The target is a bacterial methylated-DNA--[protein]-cysteine S-methyltransferase, or possibly one domain of it, a protein that repairs DNA by transferring an alkyl group from a damaged base to one of its own cysteines. The site combines helix and loop surfaces and is rich in basic and polar side chains. The binder is a nanobody of 112 residues.

Target sequence: MLGCITFIKNVKKNSFAERVRDAVRQIPRGETRSYREVARAIGHPGAARAVGTVMKNNHDLSVPCHRVIRANGEIGGFNRGGSEAKKKLLKLESAI

Starting nanobody: EVQLVESGGGLVQAGGSLRLSCVASGIITDDDLMAWYRQPPGNERDWVATIFQGDTEYADSVKGRFTVSRDNAKNTLYLQMNSLEPEDTATYYCWDNLYDIWGQGTLVTVSS

Co-folded model of the target and the binder:
Amino acid sequence: MLGCITFIKNVKKNSFAERVRDAVRQIPRGETRSYREVARAIGHPGAARAVGTVMKNNHDLSVPCHRVIRANGEIGGFNRGGSEAKKKLLKLESAI
Amino acid sequence: EVQLVESGGGLVQAGGSLRLSCVASGIITDDDLMAWYRQPPGNERDWVATIFQGDTEYADSVKGRFTVSRDNAKNTLYLQMNSLEPEDTATYYCWDNLYDIWGQGTLVTVSS
Repeated sequence: MLGCITFIKNVKKNSFAERVRDAVRQIPRGETRSYREVARAIGHPGAARAVGTVMKNNHDLSVPCHRVIRANGEIGGFNRGGSEAKKKLLKLESAI
Repeated sequence: EVQLVESGGGLVQAGGSLRLSCVASGIITDDDLMAWYRQPPGNERDWVATIFQGDTEYADSVKGRFTVSRDNAKNTLYLQMNSLEPEDTATYYCWDNLYDIWGQGTLVTVSS
């Protein structure tokens, strides 16, 4: 019985939230992505709402959540001062 | 080893309803993004529905007819399928993102 190797079977992968945060970190200053584009980039195109929930609950400042907007161009919510603060950040970055 | 086991498939007439279950052998939580997919005979596996925390999302072809839900206390994901159409005929699979595992599938056949 090889107990020390076999006990690591089913090691957890990165969570969905971690995969979303990593993908959003890759969005350059001056650019935006839709929630659906982020979901697609991590291989789950049916998870756009879930991406939004991850962004709403994110408190890691290294993640540029303001760069994720709705597919129709609407700014959407932002947990660091609402849509007005998000719009201001995007204008400062020349993304809008 | 975490495993997913689907059940509840079968033969149903168009307009009928079925409820599918997917039981996980391990603990599932709201941090697990889970989804239902289906594979029609001779075709690729298509996305059907996603659940993450309190959010659900559906493919356009099933919106309004199918409902995904989960009971974390029972480690179970559900798919309620109403107003079934022959086009819904497929093997239905559940998928867990955290473990990147699939169930064995359960066959749903909708007769006209």

Residues are numbered sequentially along each chain, with no antibody numbering scheme. On the target, one part of the site runs from N10 through a loop to F16, with R19 nearby. Another takes in the H44 to A47 loop and the helical residues A48, R49, A50, T53, V54 and N57, along with R36.

All structures and outcomes here come from computation, not from experiment. Each candidate makes one change to the working design, the best nanobody so far, and is compared with it.

The first candidate carries F52L, in CDR2. The nanobody's F52 rests against the target's F16, A50, T53 and V54. By the model, this candidate is far less likely to bind. No reliable pose emerges, so there are no new contacts to inspect, but leucine probably cannot cover this largely hydrophobic patch as a broad, flat ring does.

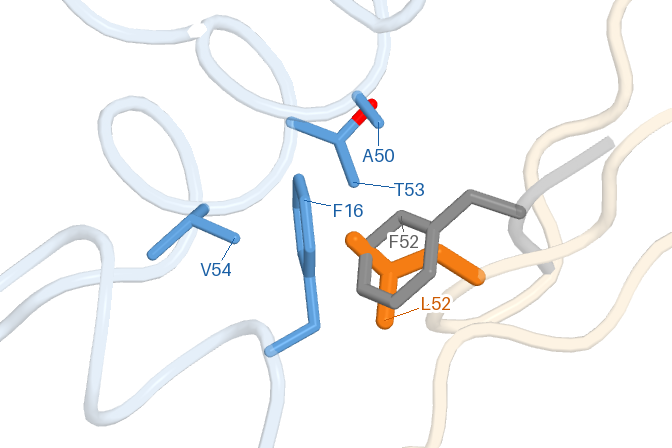
F52L is shown with the target's F16, A50, T53 and V54, with the old side chain gray, the new one orange and target residues blue. Dashes in these pictures mark polar contacts in a single prediction; only those that persist from model to model count as bonds in the text.

W95V alters a CDR3 tryptophan that leans on the target's H44. Predicted affinity stays about the same, and the change is not kept. Valine makes no lasting contact, while the nanobody's N97 gains packing with the target's F16 and a backbone hydrogen bond to its R19. Either the tryptophan contributes little or these gains offset its loss.

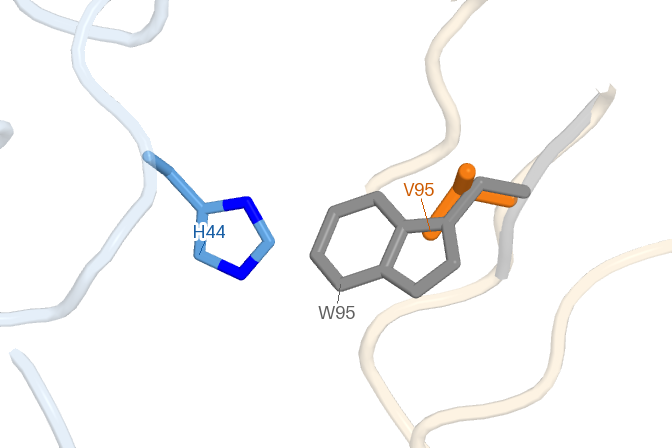
W95V is shown beside the target's H44.

Also in CDR3, N97Q lengthens a side chain that hydrogen-bonds to the backbone of the target's F16. Predicted affinity increases, and this candidate becomes the working design. Glutamine keeps that bond, adds one to the backbone of the target's N14, and packs against its F16 and H44. The extra methylene seems to let the same amide group reach further while burying more surface.

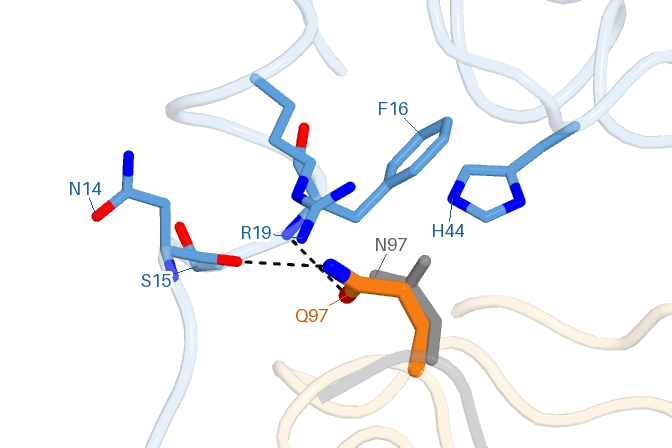
N97Q is shown with the target's N14, S15, F16, R19 and H44.

E57D shortens an acidic side chain in CDR2. The nanobody's E57 forms a salt bridge with the target's R36, lies against G46 and hydrogen-bonds to the backbone of A48 and R49. The candidate is predicted to bind more weakly and is set aside. Aspartate keeps the backbone bonds and packs against R49, but loses R36 and G46. The charge is unchanged, so reach is the likely problem.

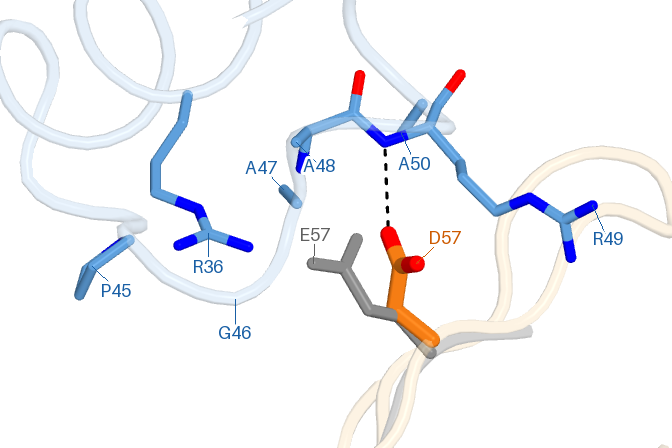
E57D is shown with the target's R36 and the stretch from P45 to A50.

Y99D replaces a CDR3 tyrosine that lies along the target's K12. Predicted affinity falls, so tyrosine stays. An acid next to a lysine looks attractive, yet aspartate finds no steady partner. The backbone bonds from the nanobody's V2 to the target's N10, and from its L98 to the target's K13, also disappear, amid smaller shifts in packing. The ring probably supports this edge of the interface by covering the hydrocarbon part of the lysine.

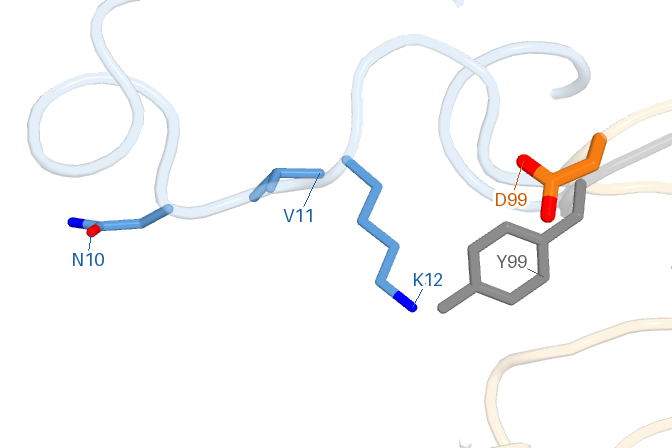
Y99D is shown with the target's N10, V11 and K12.

In CDR2, D55L removes an aspartate that hydrogen-bonds to the target's T53. The change is predicted to impair binding and is dropped. Leucine packs against the target's R49, and the nanobody's E57 trades its contact with G46 for one with R49. The lost hydrogen bond could be responsible, but so could a bulky side chain nudging its neighbours, and this candidate alone cannot separate the two.

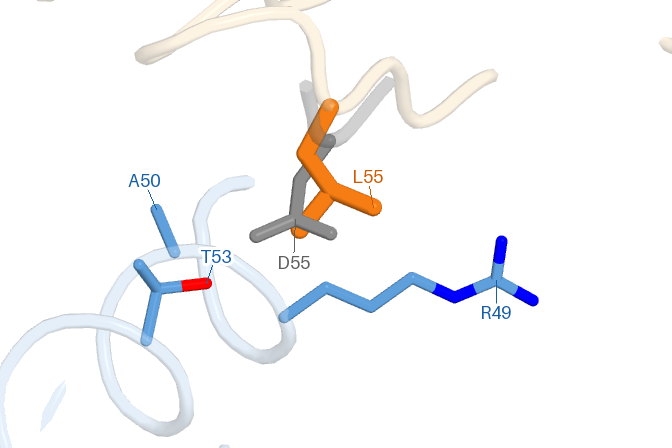
D55L is shown with the target's R49, A50 and T53.

L98N makes a CDR3 position polar. The leucine touches the target's K12 and S15, and its backbone pairs with that of K13. This candidate is more likely to bind, by the model, and takes over as the working design, carrying N97Q with it. Asparagine makes the same contacts, and the gains appear elsewhere: the nanobody's D32 forms a salt bridge with the target's K12, its Q53 hydrogen-bonds to the target's N57, and its E57 packs against the target's R49. A small amide may suit this polar loop better and let the whole nanobody settle, though the local contacts do not explain the gain.

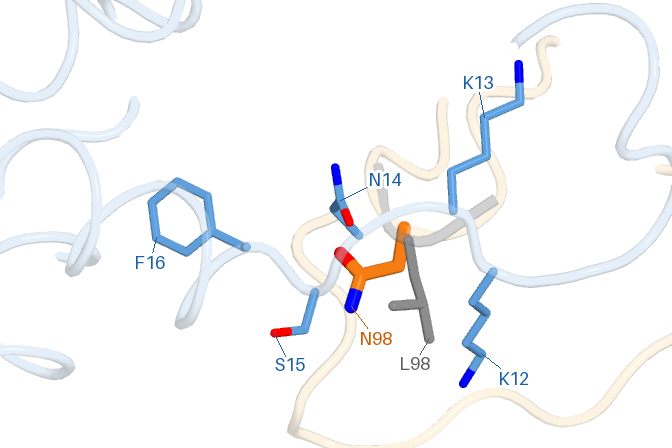
L98N is shown with the target's residues K12 to F16.

I27E puts an acid in CDR1, where isoleucine only grazes the target's K12. Predicted affinity is essentially unchanged, and the working design keeps isoleucine. Glutamate comes no closer to forming a salt bridge, and the nanobody's Q97 loses its bond to the target's N14 backbone. The position appears too peripheral for an opposite charge to help.

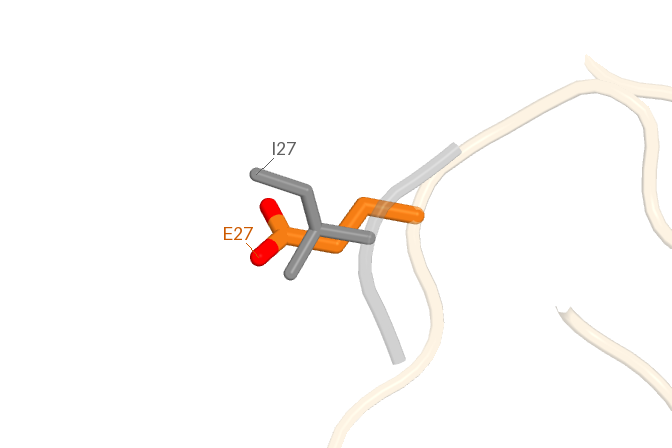
I27E is shown with no target residue close enough to be drawn.

F52L is now tested alongside N97Q and L98N, with the phenylalanine still seated on the target's F16, A50, T53 and V54. Predicted affinity decreases sharply, and the candidate is discarded. Once again the model cannot place the nanobody with confidence, which suggests that the gains from the CDR3 changes cannot substitute for this ring.

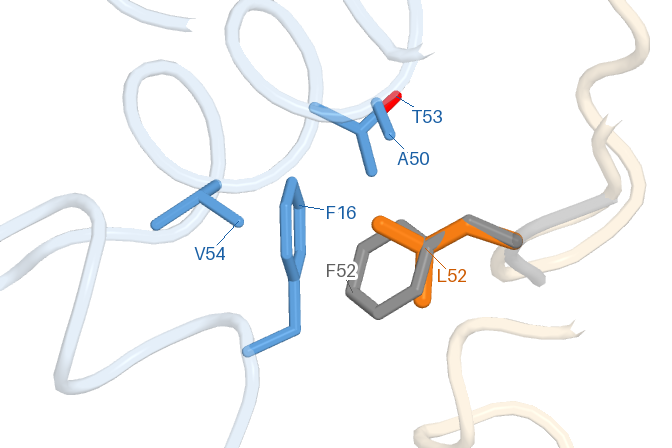
F52L, laid onto the earlier design's pose, is shown with the target's F16, A50, T53 and V54.

Y99V exchanges the tyrosine, which now touches the target's N10 as well as K12, for a small hydrophobic residue. The candidate is predicted to bind much more weakly and goes no further. Valine holds no steady contact. The nanobody's D32 and N98 both let go of the target's K12, and its Q53 loses the bond to the target's N57. With aspartate also faring poorly here, the likely requirement is a side chain large enough to reach the loop and steady it.

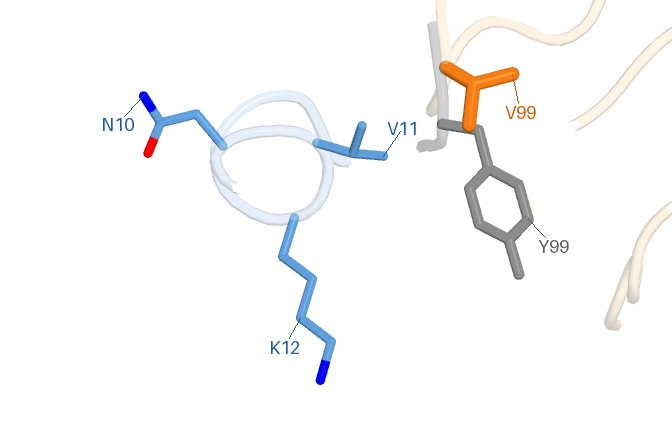
Y99V is shown with the target's N10, V11 and K12.

W95Y puts a smaller aromatic ring in place of the tryptophan that meets the target's H44. The model sees no clear difference in binding, so tryptophan remains. Tyrosine also packs against H44, and the nanobody's I27 gains a backbone hydrogen bond to the target's K12. Since valine does about as well without touching H44, this position seems tolerant.

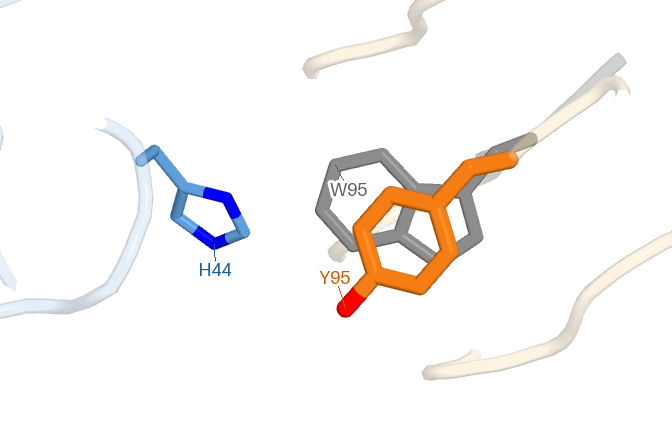
W95Y is shown beside the target's H44.

E57D returns in the current working design, where the glutamate bridges to the target's R36, packs against G46 and R49, and bonds to the A48 and R49 backbone. Predicted affinity decreases, and glutamate is retained. This time aspartate merely brushes G46 and R49. Elsewhere, the nanobody's I27 gains a backbone bond to the target's K12, and its Q97 loses the bond to the target's N14. The shorter side chain again appears unable to span the gap.

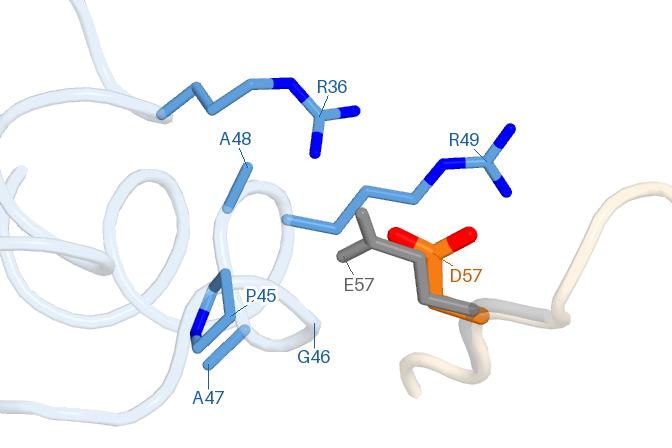
E57D is shown with the target's R36 and the stretch from P45 to R49.

In CDR1, D32Y replaces the aspartate that forms a salt bridge with the target's K12. By the model, the candidate is much less likely to bind, and it is not kept. It yields no trustworthy pose, so the cause is uncertain. Losing the charge may matter, but earlier designs find a pose without that salt bridge, so the bulk of tyrosine may also be at fault.

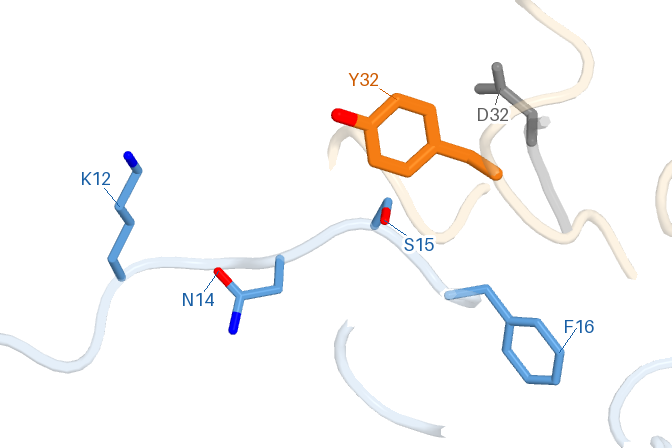
D32Y is shown with the target's K12, N14, S15 and F16.

D55A trims the nanobody's aspartate to a methyl group. At this stage D55 packs against the target's R49, forms a salt bridge with it and hydrogen-bonds to the target's T53. Predicted affinity rises, and the candidate becomes the working design. Alanine keeps only the packing with R49, while the nanobody's Q53 now rests on the target's T53. The aspartate's polar bonds may barely repay the cost of stripping water from its charge. Leucine also gives up the bond to T53 and fares worse, albeit in an earlier design, so small size is the likelier advantage than hydrophobicity.

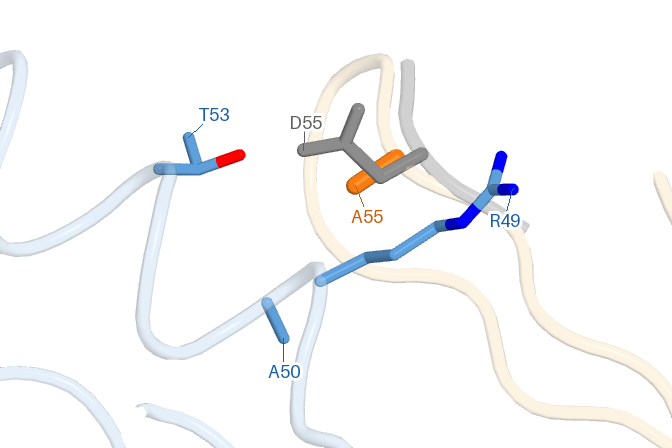
D55A is shown with the target's R49, A50 and T53.

F52Y adds a hydroxyl to the ring that covers the target's F16, A50, T53 and V54. Binding is predicted to be about as tight as before, and phenylalanine stays. Tyrosine packs against the same residues and adds no hydrogen bond. Set beside the leucine results, this suggests that the aromatic ring is what counts.

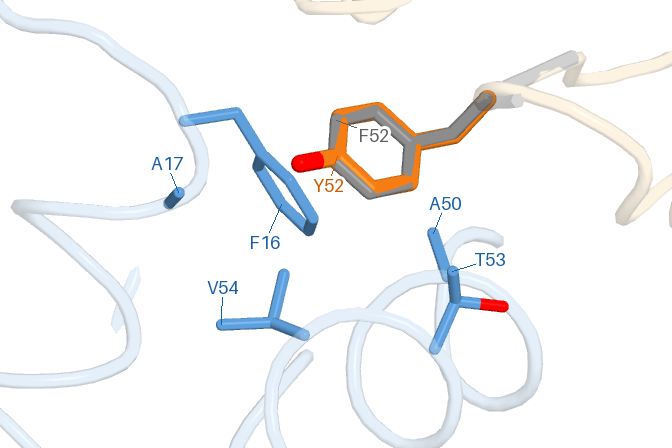
F52Y is shown with the target's F16, A17, A50, T53 and V54.

E57D is next combined with D55A. The glutamate here bridges to the target's R36, touches G46 and bonds to the A48 and R49 backbone. The change is predicted to impair binding and is left out. Aspartate keeps the G46 contact and the backbone bonds, packs against R49 and even forms a salt bridge with it. The loss common to every E57D candidate is the bridge to R36, which makes it the most plausible reason that glutamate is favored.

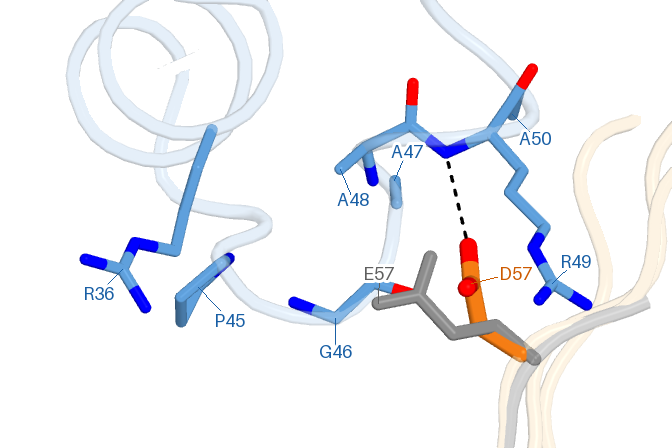
E57D is shown with the target's R36 and residues P45 to A50.

G54D adds an acidic side chain at a CDR2 glycine that has no regular contact with the target. Predicted affinity holds about level, and the working design stays as it is. Aspartate finds no partner either, so its charge probably sits in solvent.

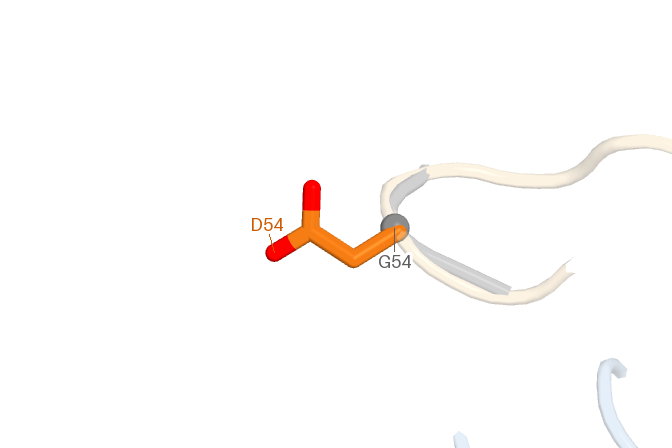
G54D is shown with no target residue near enough to be drawn.

The best design overall carries D55A, N97Q and L98N. It is predicted to bind far more tightly than the starting nanobody, although confidence in its modelled interface is only moderate.

Final nanobody: EVQLVESGGGLVQAGGSLRLSCVASGIITDDDLMAWYRQPPGNERDWVATIFQGATEYADSVKGRFTVSRDNAKNTLYLQMNSLEPEDTATYYCWDQNYDIWGQGTLVTVSS

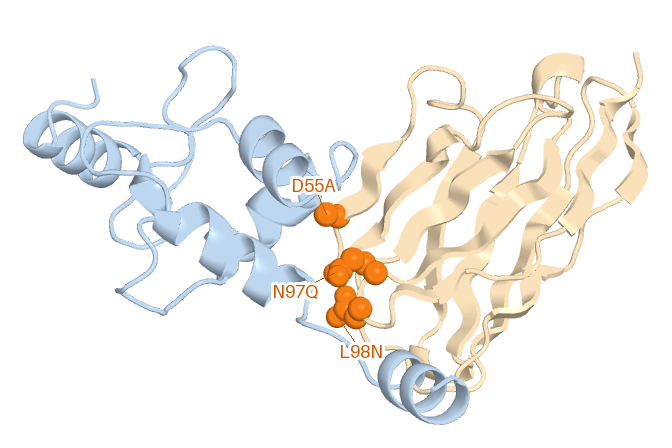
The whole final complex is shown with the target pale blue, the nanobody pale orange and the side chains that differ from the start as orange spheres.

Against this target, the predictions favor an aromatic ring at nanobody position 52, either phenylalanine or tyrosine, over the target's F16, A50, T53 and V54. They favor glutamate at 57, long enough to reach the target's R36 while bonding to its A48 and R49 backbone, and glutamine at 97, packed against the target's F16 and H44. Around the target's K12, they favor aspartate at 32 for the salt bridge, asparagine at 98 and the large ring of tyrosine at 99. Beside the target's R49, a small, uncharged alanine does best at 55.

Nanobody positions 27, 54 and 95 accept the changes tried with little predicted effect. The choices to avoid, by the model, are leucine at 52 or 55, aspartate at 57, tyrosine at 32, and aspartate or valine at 99. Although the site is basic, none of the added acids improves predicted binding, and charge appears to help only where the side chain has the length and position to meet its partner.